# Designing a minibinder against an aspartate/glutamate racemase family protein

The chemical problem at this site is to cover a largely nonpolar surface while satisfying the backbone groups of a strand edge and the charged side chains around it. The target is an aspartate/glutamate racemase family protein from Alphaproteobacteria, possibly a single domain of it. All structures and effects on binding described here come from computation, not experiment.

Target sequence: MNAEARALERGGADLLILATNTMHKLADQMMAGVSVPLLHIADATAAAIRQKGLKNPGLMATAFTMEQAFYTDRLAAAGLCPLVPVAADRAGTHQIIYEELCRDIVNEDSRSRFVAIARRLAERGADCLILGCTEVGMLLDQGNVPVPVFDTTLVHCHAALTAALAG

Starting binder: MSRRKLKIGPLERASEEIQKAYERFLEGLEKEVGDPEKALEIFIFMVESSQRAKEENGYPENDGNPFIMITKEFREFVKEVRQ

Modelled complex:
């Protein structure tokens, strides 16, 4: 990991990106002693939220992402107040992702459950919703969520292309 | 929605988790670019140039690289493809 980042720096990279969301947990270790910045998915998402004047993102993702501090702490360090669903809703979200959505199964009952979870986050003060993996975006979009939506994959890709075109 | 199976040499040895991550990134790139063929050209350039740079700079292992690099050459390629 760190040896890869150093090799790419020597190869002329002026920006690095990570294809896997889960590897962002180790970003500090992987980038130790590397001068080239990493475009971190949480930083890109936080910047997009702040640009819209929003502060209280609800997060729907895998249990790994919703329950581990590396993502939510990074949002908080950017000045946001992230909210995750209650434990039962986190378990239900995770189960639907792995048992249905990763298998390309789109169930309308599961869509209704995801919409209900998003509405509960809004009732608890979320002013936007982060779709923290592509699978959540199979059921939720701006058309069925009552607050602005930020799809992390799209935000990350947009930030990467914007950075590439700006230089 | 079915994810497209990637047939790009540097990714063929990547783990299933890493291949899925690259496929998801390509899907995001397709939405951002608005043209699947152009998005694929950009994606192939990114993956192949990253692997070549690693091989030339002391990391020849093809172990399913999670890093993608942005360079001046990449920026020029993206501008050309999107014209």
């Amino acid at each position: 990991m760190n040896a890869e980042a150093r090799a790419l720096e020597r190869g002329g990279a002026d920006l690095l990106i990570l294809a896997t969301n889960t590897m962002h947990k180790l970003a500090d270790q992987m980038m130790a002693g590397v001068s080239v910045p990493l475009l971190h998915i949480a930083d890109a998402t936080a910047a997009a939220i702040r640009q819209k004047g929003l502060k209280n993102p609800g997060l729907m993702a895998t249990a790994f992402t919703m329950e581990q501090a590396f993502y939510t702490d990074r949002l908080a360090a950017a000045g946001l107040c992230p909210l995750v669903p209650v434990a039962a809703d986190r378990a239900g979200t995770h189960q639907i992702i792995y048992e249905e959505l990763c298998r390309d199964i789109v169930n309308e009952d599961s869509r209704s459950r995801f919409v209900a979870i998003a509405r509960r986050l809004a009732e608890r003060g979320a002013d936007c919703l982060i779709l923290g993996c592509t699978e959540v975006g199979m059921l939720l979009d701006q058309g069925n969520v009552p607050v602005p939506v930020f799809d992390t994959t799209l935000v990350h890709c947009h930030a990467a292309l914007t950075a590439a075109l700006a230089g | 929605m079915s994810r497209r199976k990637l047939k790009i040499g540097p990714l063929e040895r990547a783990s299933e988790e890493i291949q899925k991550a690259y496929e998801r990134f390509l899907e995001g790139l397709e939405k951002e670019v608005g043209d699947p063929e152009k998005a694929l050209e950009i994606f192939i350039f990114m993956v192949e140039s990253s692997q070549r740079a690693k091989e030339e700079n002391g990391y020849p292992e093809n172990d399913g690289n999670p890093f993608i690099m942005i360079t001046k050459e990449f920026r020029e390629f993206v501008k050309e493809v999107r014209q």

The 83-residue binder pairs its own strand with the target's and sets helices on either side. Each mutant is compared with the parent sequence, meaning the best design so far.

## p.Asn65Thr

Predicted binding is essentially unchanged. In the loop before the binder's strand, Asn65 only grazes the target, whereas threonine meets target Met1 and hydrogen-bonds to target Glu4. Small losses elsewhere may offset this, and the swap is not kept.

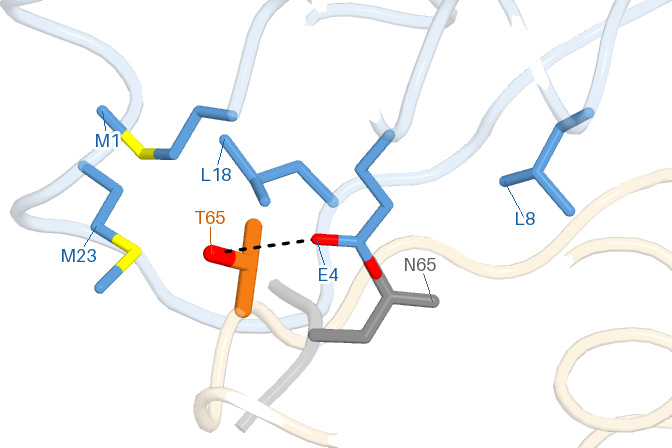
p.Asn65Thr near target Met1 and Glu4, with the old side chain gray, the new one orange and target residues blue. In every panel, a dashed line is a polar contact in that particular model; a bond that most other predictions lack is treated as absent in the text.

## p.Lys20Arg + p.Ala21Gly + p.Asn65Ser

This mutant is a better predicted binder and becomes the parent sequence. Ser65 hydrogen-bonds to target Glu4. On helix 2, Arg20 just reaches target Glu135, while Gly21 gives up most of alanine's contact with target Ala19 and Thr20. Glycine may ease a tight fit, but no swap is isolated.

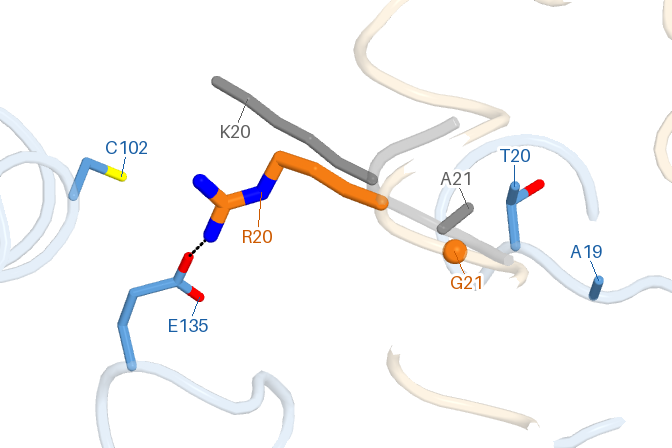
p.Ala21Gly and p.Lys20Arg beside target Ala19, Thr20 and Glu135.

## p.Glu17Thr + p.Glu32Asn + p.Ala53Leu + p.Ile70Arg

These swaps are predicted to weaken binding. Ile70 pairs through its backbone with target Asp14 and Leu15 and covers the leucine side chain; arginine does neither. Thr17 also drops the hydrogen bond to target Thr22. Those losses probably outweigh new contacts from Asn32 to the backbone of target Leu154 and from Leu53 to target Gly11.

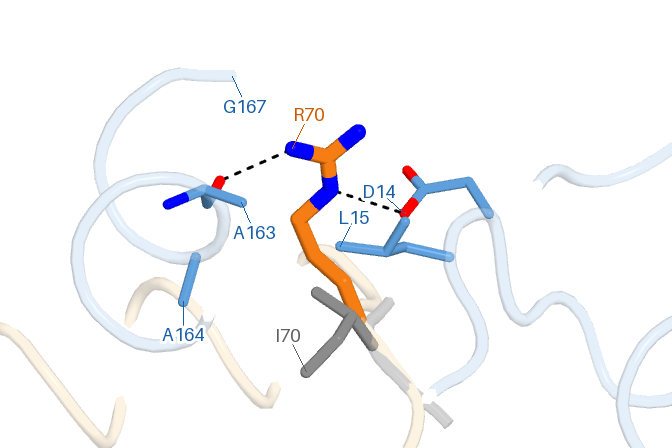
p.Ile70Arg near target Asp14 and Leu15.

## p.Phe67Val

Valine comes out ahead in the prediction and is carried forward. This strand position faces a nonpolar pocket, where phenylalanine touches more of the target than valine, which settles against target Met1, Leu8, Leu18 and Met30. The ring may be too bulky, and β-branched valine generally suits strands.

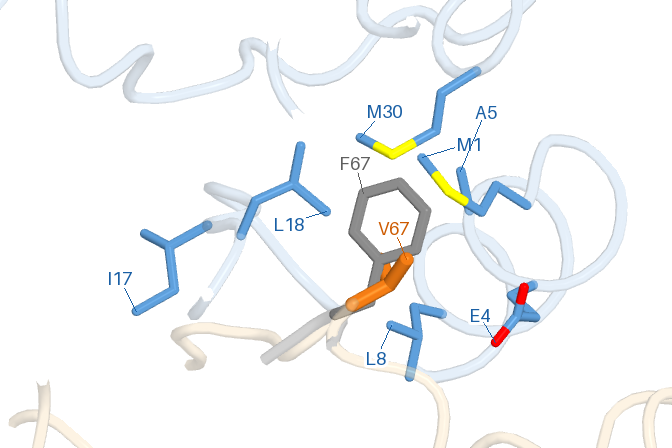
p.Phe67Val among target Met1, Leu8, Leu18 and Met30.

## p.Leu26Phe + p.Arg82Leu

The pair is predicted to boost binding, and both swaps stay. At the end of helix 4, Leu82 rests against target Leu165, a nonpolar neighbor that arginine only skims. Position 26 has no stable target contact before or after, so any contribution from it is presumably indirect.

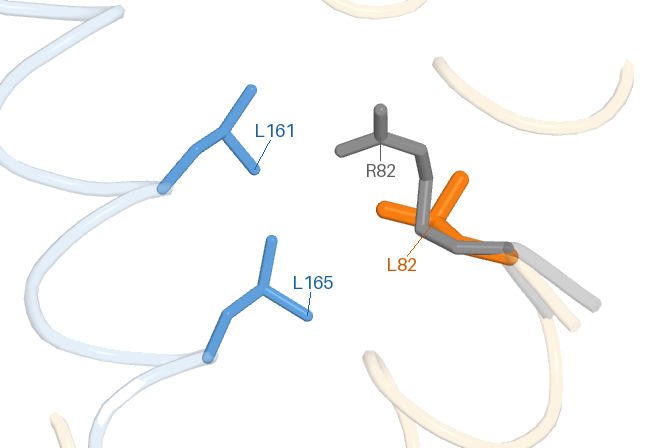
p.Arg82Leu beside target Leu161 and Leu165.

## p.Arg24Gln + p.Met69Phe

This mutant is a poorer predicted binder. On helix 2, Gln24 keeps arginine's hydrogen bond to target Thr134 but, being neutral, loses the salt bridge to target Glu135. On the strand, Phe69 meets target Leu8 and Ala13 just as methionine does.

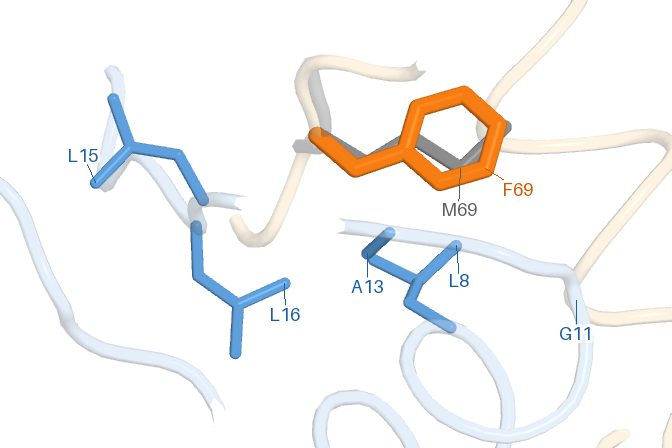
p.Met69Phe near target Leu8 and Ala13.

## p.Gly21Lys + p.Asn57Lys

Predicted binding weakens sharply. Lys21 forms a salt bridge with target Glu135, but binder Glu17 and Arg24 lose their hydrogen bonds to target Thr22 and Thr134, suggesting that it crowds helix 2. On helix 3, Lys57 loses a backbone hydrogen bond with target Arg10 and brings a like charge near it.

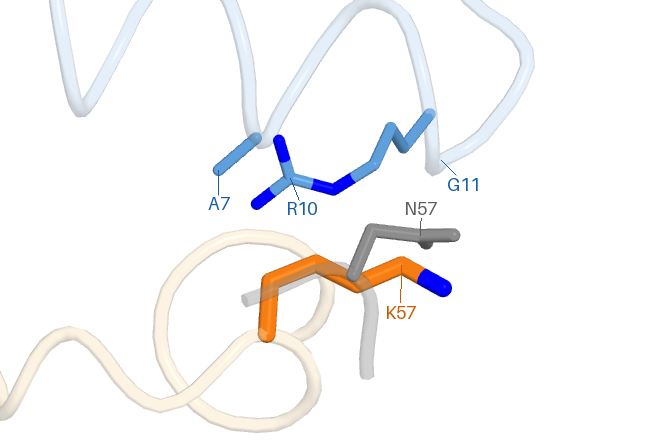
p.Asn57Lys beside target Ala7 and Arg10.

## p.Arg20His + p.Val67Asn

The mutant comes out behind in the prediction. Arg20 forms a salt bridge with target Glu135 in the parent sequence, which shorter, mostly neutral histidine does not maintain. Polar Asn67 sits only loosely in valine's nonpolar pocket. Either change could be responsible.

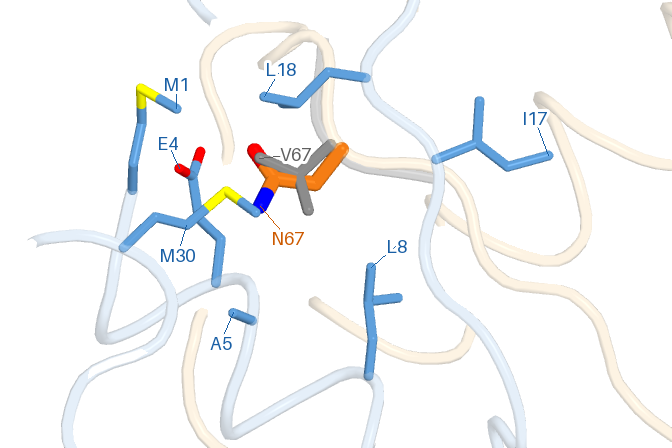
p.Val67Asn among target Met1, Leu8 and Met30.

## p.Glu17Ala + p.Phe25Tyr + p.Tyr59Lys

Together these are expected to hurt. Tyr25 keeps phenylalanine's contacts and adds a hydrogen bond to target His156. However, Ala17 cannot bond to target Thr22, and Lys59 leaves target Ala3 and Glu4, where the loop's tyrosine ring lies. These losses may mask any benefit at position 25.

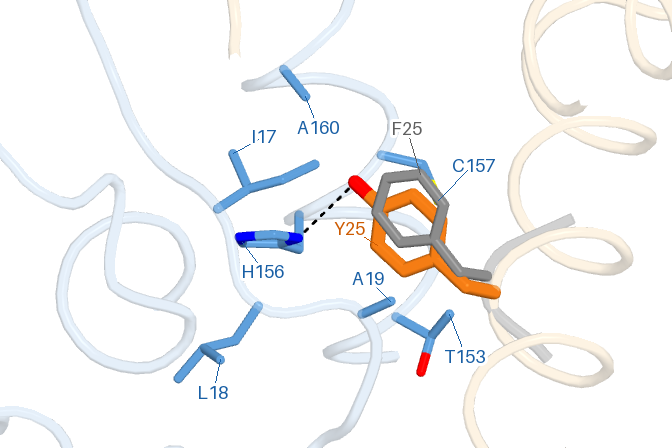
p.Phe25Tyr near target Ile17, His156 and Cys157.

## p.Met69Phe

Alone, this swap is predicted to diminish binding. Both side chains touch target Leu8 and Ala13, so the contacts do not explain the decline.

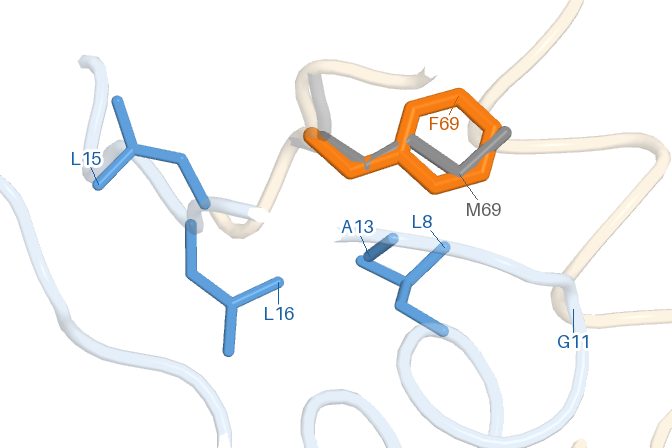
p.Met69Phe beside target Leu8, Gly11 and Ala13.

## p.Gly28Tyr + p.Lys72Arg + p.Arg75Asn + p.Leu82Phe

This is a far poorer predicted binder. On helix 4, Asn75 gives up the salt bridge to target Asp14, and Phe82 loses contact with target Leu165. Arg72 gains a backbone hydrogen bond with that aspartate. Tyr28 fills space by target Leu154, Cys157 and His158, but binder Lys31 and Glu32 lose contacts there, perhaps pushed aside.

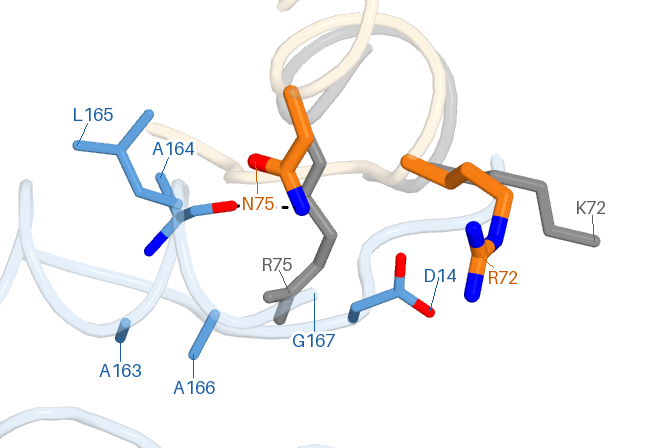
p.Arg75Asn and p.Lys72Arg near target Asp14 and Ala164.

## p.Arg24Gln + p.Gly64Pro + p.Met69Phe

The combination is predicted to weaken binding. Gln24 again forfeits the salt bridge to target Glu135, and Phe69 gains no new partner. Pro64 should stiffen the loop but, like glycine, makes no lasting target contact and does not rescue the other swaps.

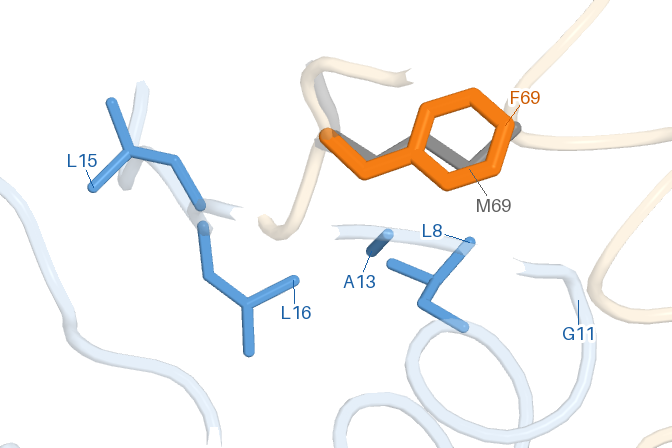
p.Met69Phe near target Leu8, Ala13 and Leu15.

## p.Gly21Leu + p.Ser65Asn

This pair falls behind in the prediction. Restoring Asn65 removes the hydrogen bond to target Glu4. Leu21 presses against target Thr20 while binder Glu17 and Tyr22 lose their hold on target Thr22 and Ala19, again suggesting little room at position 21.

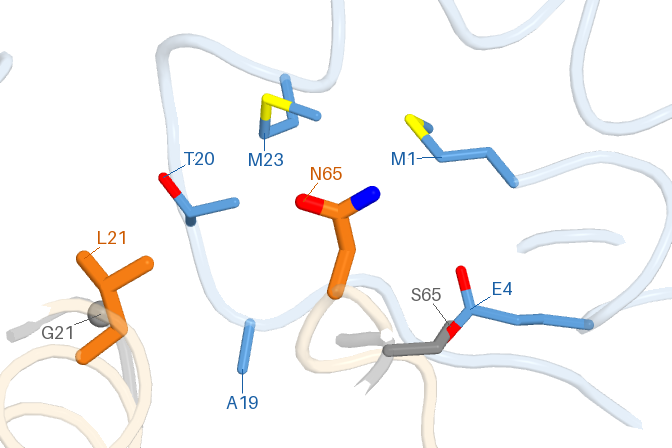
p.Ser65Asn and p.Gly21Leu near target Glu4, Ala19 and Thr20.

## p.Arg24Phe + p.Ser65Ala + p.Pro66Asn + p.Arg75Leu

These swaps are expected to hurt badly. Phe24 and Leu75 keep nonpolar contact but lose their hydrogen bonds and the salt bridges to target Glu135 and Asp14, respectively. Ala65 lacks the hydroxyl that bonds to target Glu4, and Asn66 loses proline's backbone pairing with target Ala19. The cost cannot be assigned to any one swap.

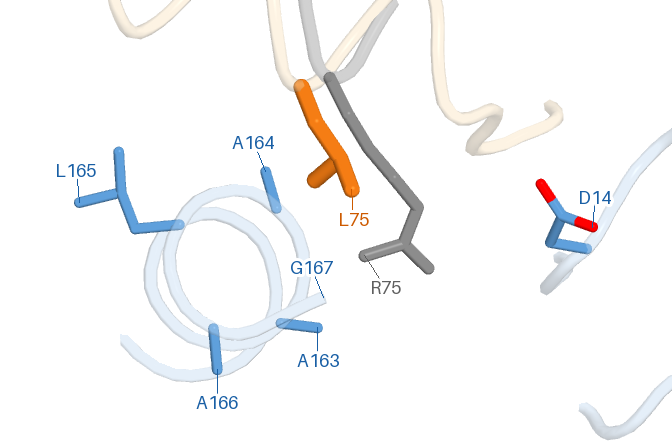
p.Arg75Leu near target Asp14, Ala164 and Gly167.

## p.Arg24Gln + p.Glu32Val + p.Met69Phe + p.Thr71Ser

This mutant is predicted to strengthen binding and becomes the parent sequence. Val32 trades glutamate's hydrogen bond with target His158 for broader nonpolar contact, extending to target Leu154 and Leu161. Gln24 now hydrogen-bonds to target Glu135 as well as Thr134. Phe69 keeps the same partners, and Ser71, like threonine, only brushes the target. Since the swaps at 24 and 69 fare worse without the other two, Val32 is the likeliest contributor, though it is not isolated.

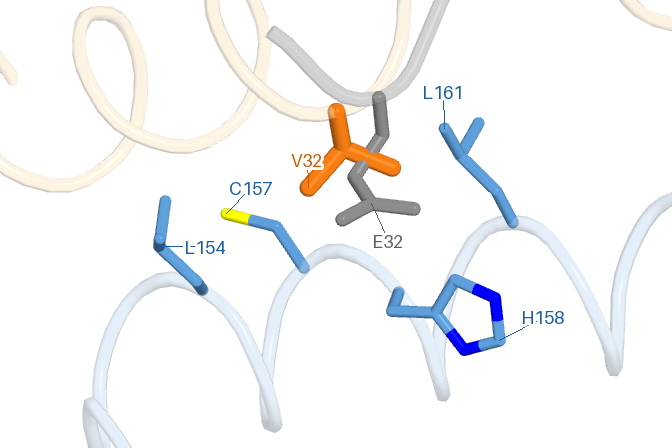
p.Glu32Val against target Leu154, Cys157, His158 and Leu161.

## p.Gly21Ala + p.Tyr22Glu + p.Val32Phe + p.Lys54Arg

The mutant comes out far behind in the prediction. Phe32 loses target Leu154 and Cys157, perhaps because the ring cannot sit as close as valine. Glu22 largely releases target Ala19. Ala21 touches target Thr20, and the bond from binder Glu17 to target Thr22 disappears, although it coexists with Ala21 in the starting design. Arg54 keeps lysine's contacts.

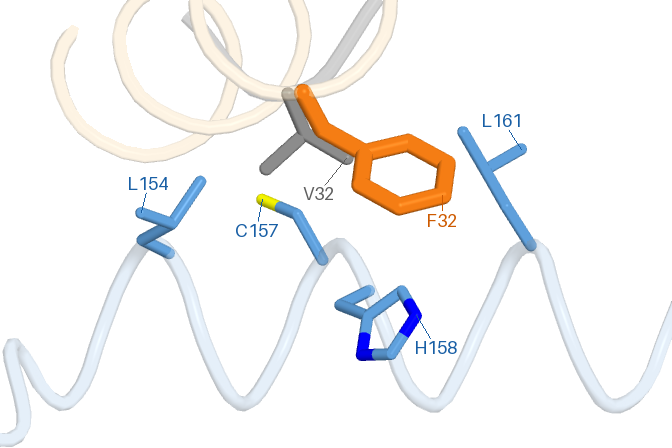
p.Val32Phe beside target Leu154, Cys157, His158 and Leu161.

## p.Phe25Ile + p.Ile68Tyr

These swaps are predicted to diminish binding greatly. Binder Phe25 and Ile68 both cover the side chain of target Ile17; their replacements touch target Ala19 instead, and Ile25 also loses target Cys157. Backbone pairing at position 68 survives, so the lost nonpolar fit is the probable cause.

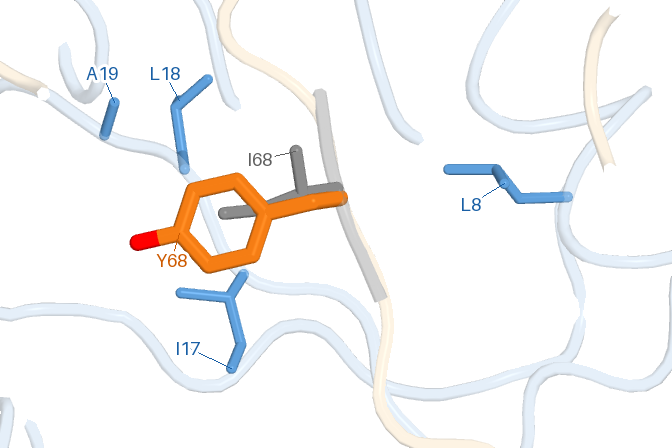
p.Ile68Tyr near target Ile17 and Ala19.

## p.Ile68Val

The prediction stays about level, and the parent sequence is retained. Valine preserves both backbone pairing and side-chain contact with target Ile17, so isoleucine's extra carbon appears dispensable.

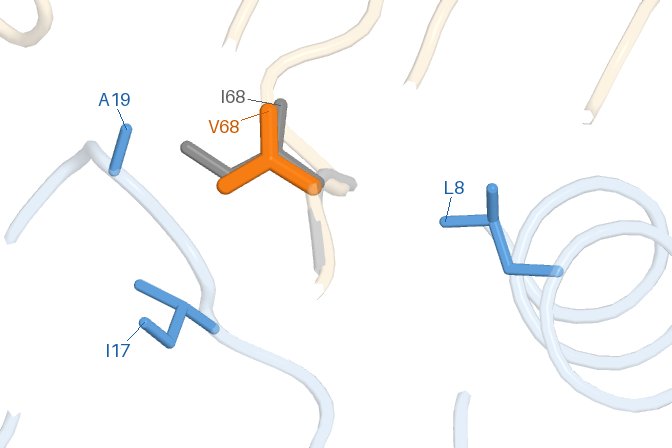
p.Ile68Val beside target Ile17.

## What the predictions favor

The best design is the p.Arg24Gln + p.Glu32Val + p.Met69Phe + p.Thr71Ser mutant, which also inherits Arg20, Gly21, Phe26, Ser65, Val67 and Leu82. It is a far better predicted binder than the starting design, with a confidently modelled interface.

Final binder: MSRRKLKIGPLERASEEIQRGYEQFFEGLEKVVGDPEKALEIFIFMVESSQRAKEENGYPENDGSPVIFISKEFREFVKEVLQ

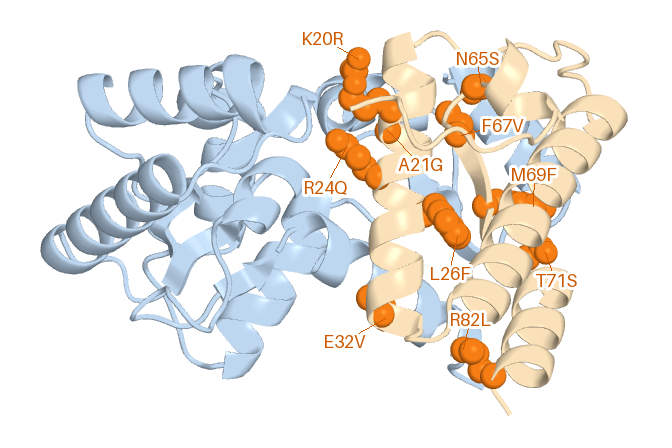
The final complex, with the target pale blue, the binder pale orange and side chains that differ from the start as orange spheres.

The predictions favor intact backbone pairing from binder Pro66, Ile68 and Ile70 to the target's Asp14–Ala19 stretch. Along it, they favor valine at 67, isoleucine or valine at 68 and isoleucine at 70, with an aromatic ring at 25 helping to cover target Ile17. Phe69 is merely carried along, since methionine does better in the direct comparison.

Evidence elsewhere comes mostly from combined swaps. It favors aliphatic side chains at binder 32 and 82 against the target's Leu154–Leu165 helix, and glycine at 21. At the rim, the better designs keep polar partners: binder Glu17 for target Thr22, arginine or glutamine at 24 for target Thr134 and Glu135, Asn57 for target Arg10, Ser65 for target Glu4, and Arg75 for target Asp14.

The predictions argue against bulk at binder 21, 32 and 67, polar side chains at 67 and 70, and nonpolar replacements for the rim's salt bridges.